Nanobody design against an SMI1/KNR4 family protein from Kribbella

Target sequence: MNDSTMDKVFDRLLSRGVSKSEFRGCSPQEIGEIKARQGVSAIPGEYLCYLQHIGRGAGSFQKGTDAYYPNVLDLKEAAEELLEENGSKIVLGPKSLVFEMHQGYEFAWFPDVETNRPAVNWYSEVSGDEIKEWPSLPAYLMYRLRGG

Starting nanobody: QVQLQESGGGLVQAGGSLRLSCAASGRTDSLKSMGWFRQAPGKEREFVATIFWSSGATYYTDSVKGRFTISRDNAKNTVYLQMNSLKPDDTAVYYCAAAERANFRYDQQDKYDYWGQGTQVTVSS

The site was largely helical and acidic, including target D74, E77, E81 and E85. Hydrophobic L75, A78 and L82 lay among them, with strand residues M101 and Y105 and loop acids D66 and E125 nearby. All structures and binding effects here were predicted, and none were measured. Numbering is sequential along each chain, without an antibody scheme. Each round mutated the best nanobody so far, called the reference.

Round 1. S54D replaced a CDR2 serine that hydrogen-bonded to target R37. Predicted binding suffered, and the variant had no reliable docked pose. Aspartate might have paired with R37, but repulsion from nearby target D74 may have outweighed that. The starting design remained the reference.

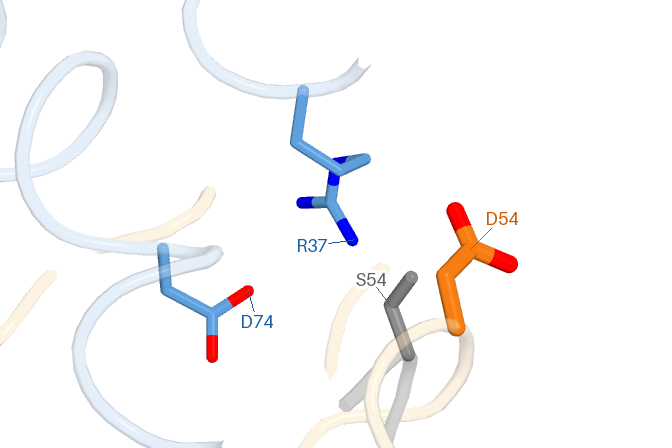
S54D near target R37 and D74, with the old side chain gray, the new one orange and target residues blue. Each close-up shows one of several predicted models, with close polar atoms joined by dashes; the text follows the consensus of the predictions, so the two can differ.

Round 2. N103I changed a CDR3 asparagine that lay against target A78 and L82 and made a backbone hydrogen bond to target E81. For this variant, predicted affinity declined, and its placement was uncertain. A branched, nonpolar side chain may have fitted poorly beside target E81 and E85. It was dropped.

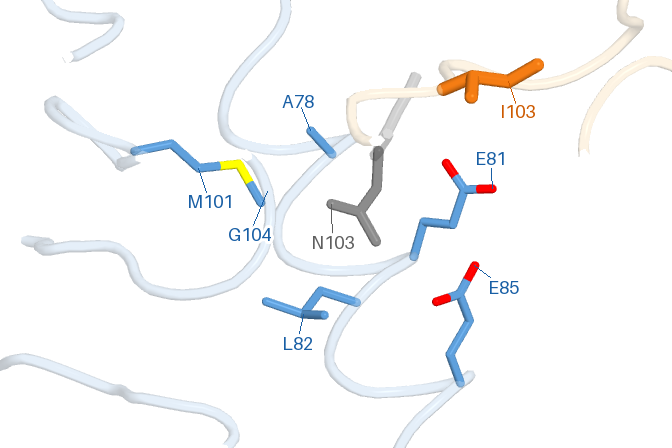
N103I with target A78, E81, L82 and E85.

Round 3. F104M altered a CDR3 phenylalanine that had no consistent contact with the target. The predicted effect on binding was favorable. Methionine packed against target D66, L75, A78 and M101, while binder A57 gained contact with target P70 and binder R105 with target G104. The flexible chain probably reached a mostly hydrophobic patch that the rigid ring could not. This variant became the reference.

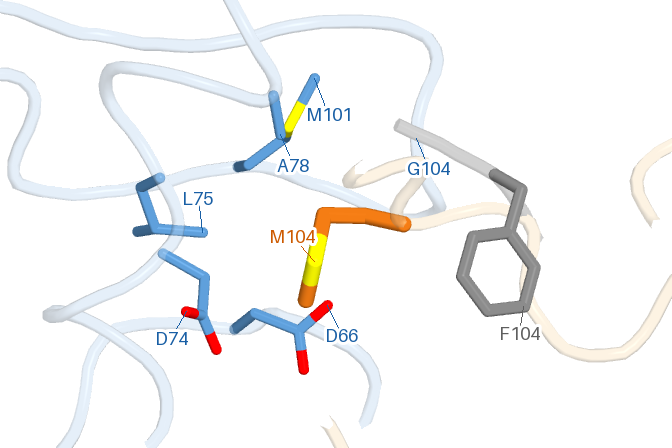
F104M with target D66, L75, A78 and M101.

Round 4. Q108L replaced a CDR3 glutamine with no lasting hold on the target. Following the mutation, the modelled complex was about equally stable. Leucine also stayed off the interface, which likely explained the indifference. Q108 was kept.

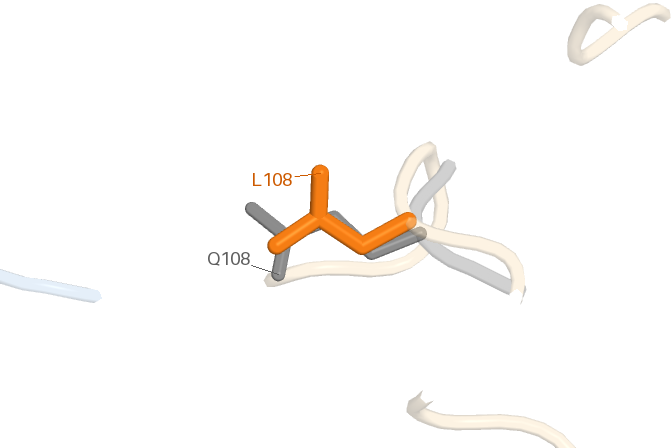
Q108L, with no target residue close enough to draw.

Round 5. M104P exchanged the methionine lying against target D66, L75, A78 and M101. The variant was predicted to bind far less strongly than the reference, and no dependable pose emerged. Proline presumably lacked the reach to cover the patch and may also have distorted CDR3. M104 stayed.

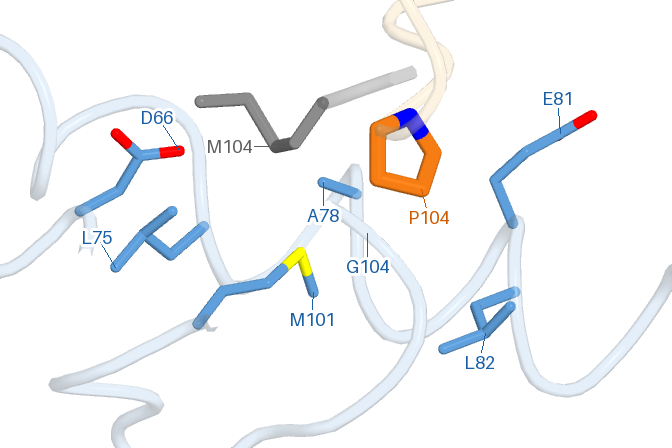
M104P with target D66, L75, A78 and M101.

Round 6. F52H changed the CDR2 ring resting on target D74. Predicted binding was essentially unaffected. Histidine kept that packing and added a hydrogen bond to D74, while binder K32 gained packing on target E77 and binder N103 a backbone hydrogen bond to target E81. The new bonds may only have repaid the cost of displacing water. F52 was retained.

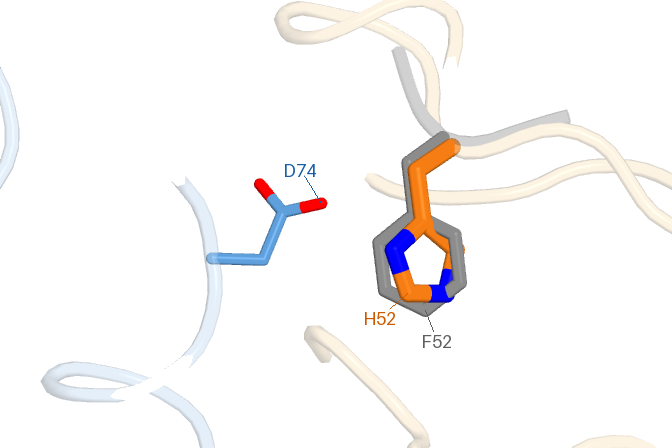
F52H beside target D74.

Round 7. R105Q replaced a CDR3 arginine that formed a salt bridge with target E125, packed on target G104 and Y105, and hydrogen-bonded to the G104 backbone. Computed affinity declined sharply, and the variant could not be placed reliably. Glutamine could still donate hydrogen bonds, so the lost positive charge was the likely cause. R105 stayed.

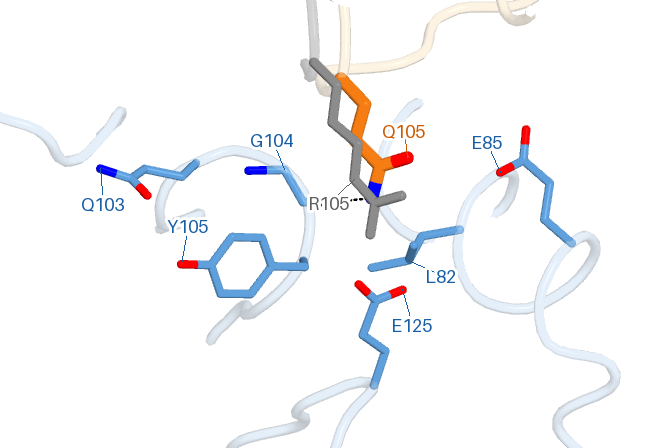
R105Q with target G104, Y105 and E125.

Round 8. A57D mutated a CDR2 alanine that sat against target P70. The predicted effect was strongly unfavorable, leaving no trustworthy pose. Aspartate probably crowded a close contact, and it also brought negative charge toward target D74. It was not adopted.

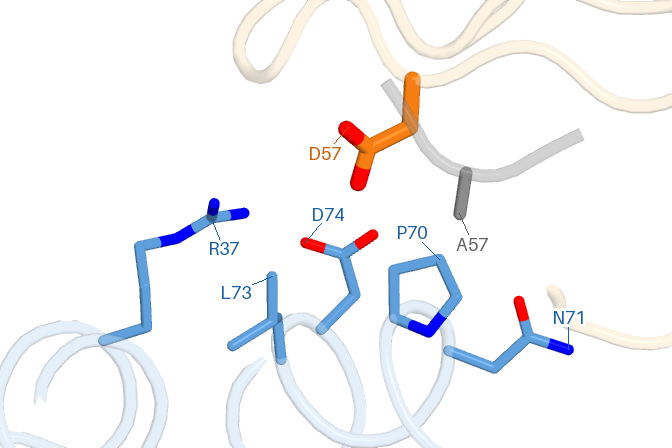
A57D with target P70, N71 and D74.

Round 9. A57H put a largely neutral ring at the same contact with target P70. Following this mutation, the complex was predicted to be much less stable, and its arrangement was uncertain. Since no negative charge was added, bulk seemed the better explanation. The reference was unchanged.

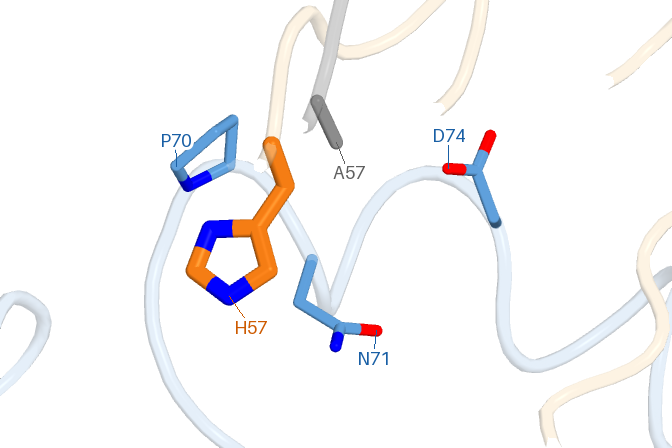
A57H with target P70, N71 and D74.

Round 10. R105L substituted leucine for the arginine that touched target G104 and Y105 and paired with target E125. The variant appeared, by prediction, to bind far less strongly than the reference, with no settled pose. As with glutamine, the salt bridge was impossible, and a hydrophobic chain apparently could not compensate. Arginine was kept.

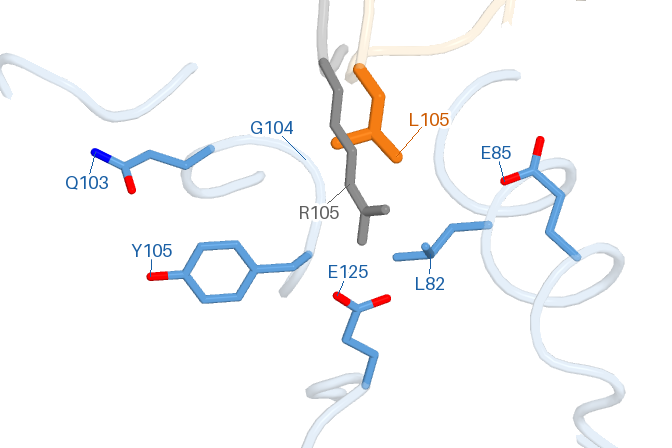
R105L with target G104, Y105 and E125.

Round 11. A57I placed a branched hydrocarbon where alanine met target P70. Predicted binding suffered badly, and no reliable pose was found. Acidic, aromatic and aliphatic replacements had now all fared alike, suggesting that there was little room beyond a methyl group. A57 remained.

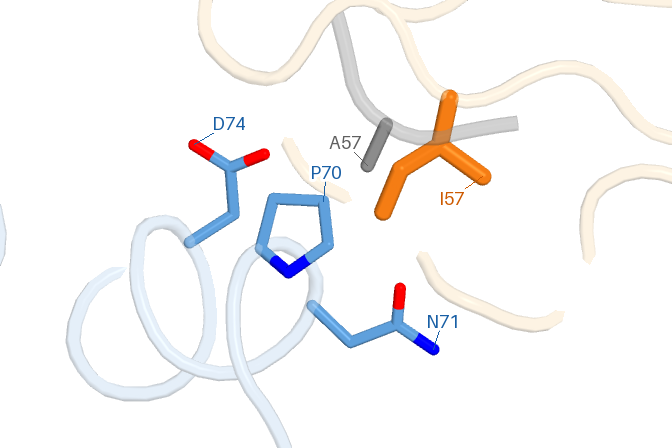
A57I with target P70, N71 and D74.

Round 12. S54R and A102V were made together. S54 had hydrogen-bonded to target R37, while A102 in CDR3 had packed on target E77 and made a backbone hydrogen bond to target E81. For the double variant, predicted affinity improved greatly. V102 kept both contacts and added packing on target D74 and A78. R54 lay against target R37 despite their like charges. Fuller packing along the helix was a plausible reason, but the round did not separate the two mutations. Both entered the reference.

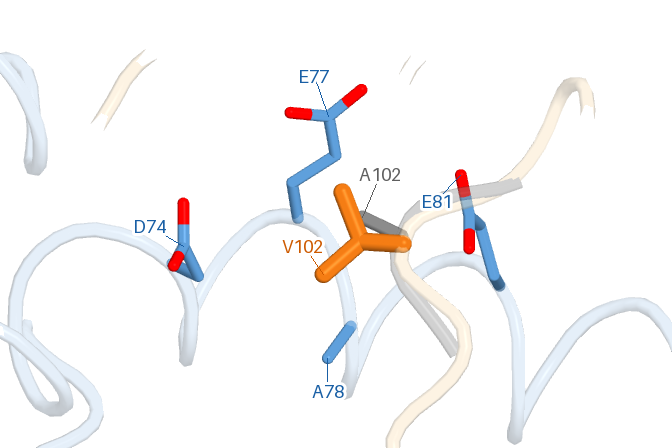
A102V with target D74, E77, A78 and E81.

Round 13. D107N removed the charge from a CDR3 aspartate that made no regular target contact. The computed effect on binding was negligible. Asparagine made no contact either, so the position was probably too distant for its charge to matter. D107 was retained.

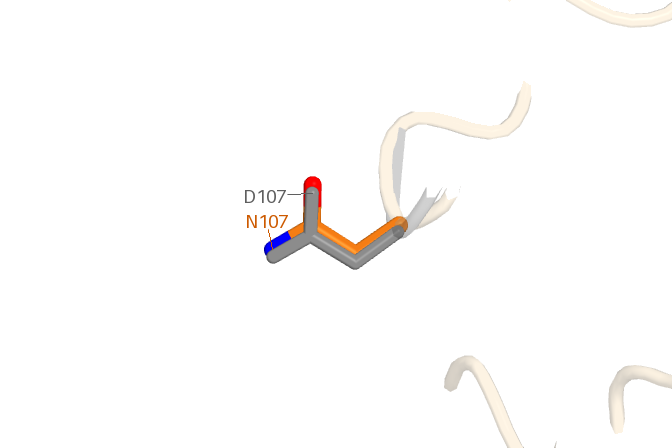
D107N, with no target residue within drawing range.

Round 14. K32N and F52N were combined. K32 in CDR1 had formed salt bridges with target E77 and E81, and F52 had rested on target D74. Following these mutations, the modelled complex was far less stable. N32 only grazed E77, N52 still packed on D74, and binder V102 lost contact with target A78. The missing salt bridges were a likely cause, though loss of the ring could also have contributed. Neither mutation was kept.

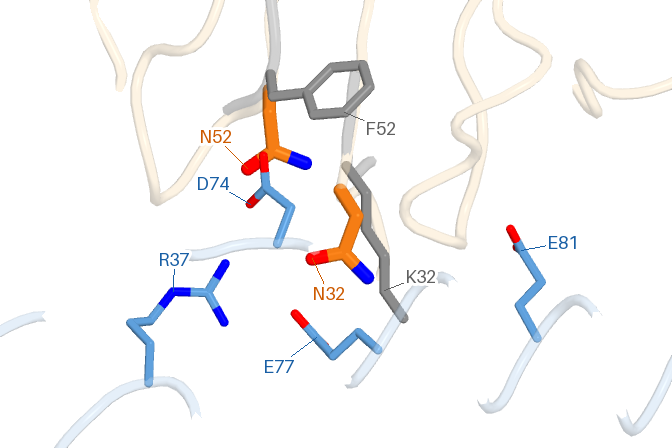
K32N and F52N with target R37, D74, E77 and E81.

Round 15. R54A and D110S changed the arginine lying against target R37 and a CDR3 aspartate with no persistent target contact. The variant was predicted to bind about as strongly as the reference. A54 scarcely reached R37, and S110 stayed clear of the target. Unless the two effects cancelled, R54 contributed little, which pointed to V102 as the main source of the gain in round 12. The reference stood.

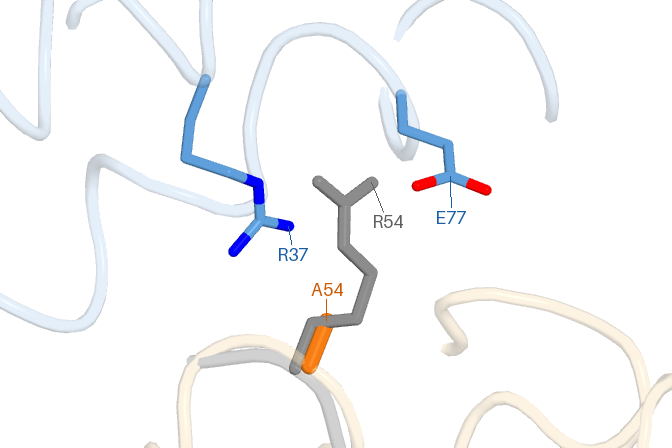
R54A near target R37 and E77.

Round 16. R105K swapped in lysine for the arginine that packed on target G104 and Y105 and bridged to target E125. Predicted binding was about the same. Lysine preserved all three contacts. Set beside the glutamine and leucine results, this suggested that the position needed a positive charge on a long chain, which either basic residue could supply. R105 was retained.

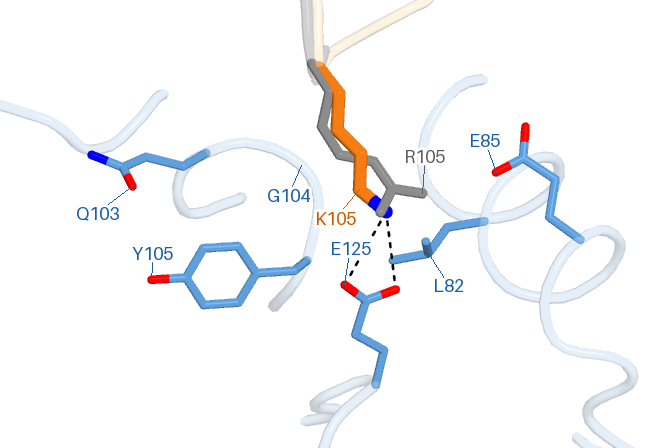
R105K with target G104, Y105 and E125.

Round 17. Y59K replaced a CDR2 tyrosine that packed against and hydrogen-bonded to target D66 and N71. For this variant, computed affinity improved markedly. Lysine gave up the packing but kept a hydrogen bond to N71 and formed a salt bridge with D66. A charged partner probably suited that acidic loop residue better than a neutral hydroxyl did. This became the reference.

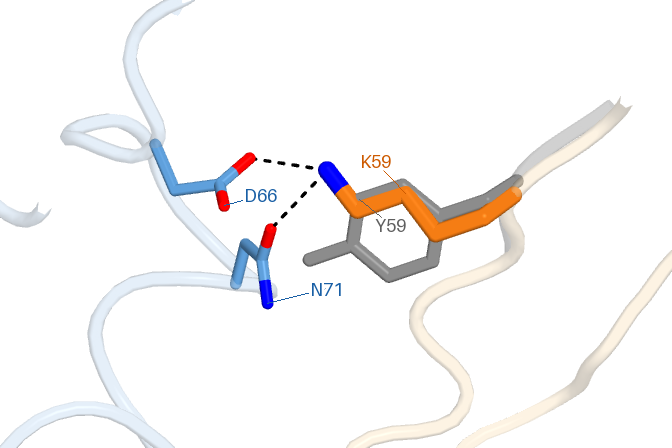
Y59K with target D66 and N71.

Round 18. F52Y added a hydroxyl to the ring lying on target D74. The predicted effect on binding was close to nil. Tyrosine packed on D74 in the same way, and its hydroxyl found no target partner. Like histidine, it seemed an adequate substitute without offering more. F52 stayed.

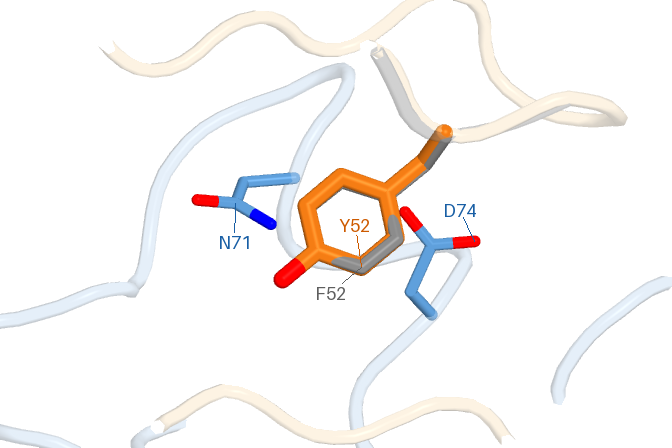
F52Y with target N71 and D74.

The best design came from round 17 and carried S54R, Y59K, A102V and F104M. It was predicted to bind far better than the starting nanobody, with a confidently modelled interface.

Final nanobody: QVQLQESGGGLVQAGGSLRLSCAASGRTDSLKSMGWFRQAPGKEREFVATIFWRSGATKYTDSVKGRFTISRDNAKNTVYLQMNSLKPDDTAVYYCAAAERVNMRYDQQDKYDYWGQGTQVTVSS

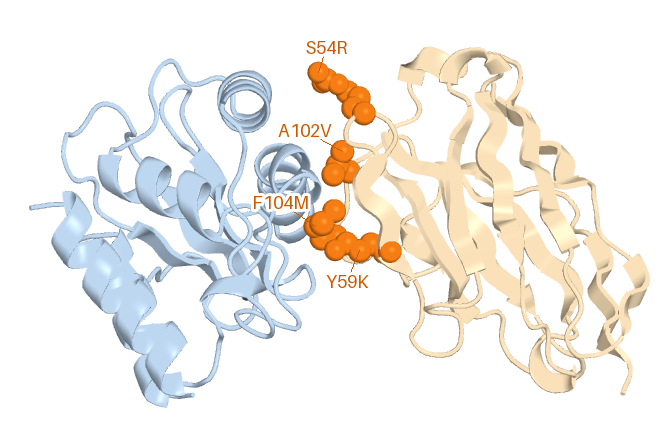
The final complex, with the target pale blue, the binder pale orange and side chains that differ from the start as orange spheres.

Overall, the predictions favored a compact hydrophobic contact surrounded by positive charges. At its center, binder position 104 favored flexible methionine against target L75, A78 and M101, and valine at binder 102 fitted along target D74, E77 and A78. Around these, the target's acids were best met by lysine at binder 59 for D66, arginine or lysine at binder 105 for E125, and probably lysine at binder 32 for E77. In the final model, binder R101 and K111 also paired with target E81 and E85, respectively, and binder S55 hydrogen-bonded to target D74, though none of the three was varied.

Binder 57 favored a side chain as small as alanine against target P70, and binder 103 favored asparagine over isoleucine. Phenylalanine, histidine and tyrosine served about equally at binder 52, while the changes tried at 107, 108 and 110 made little apparent difference. The predictions argued against aspartate at binder 54, bulk at 57, proline at 104, an uncharged residue at 105, and giving up K32 and F52 together.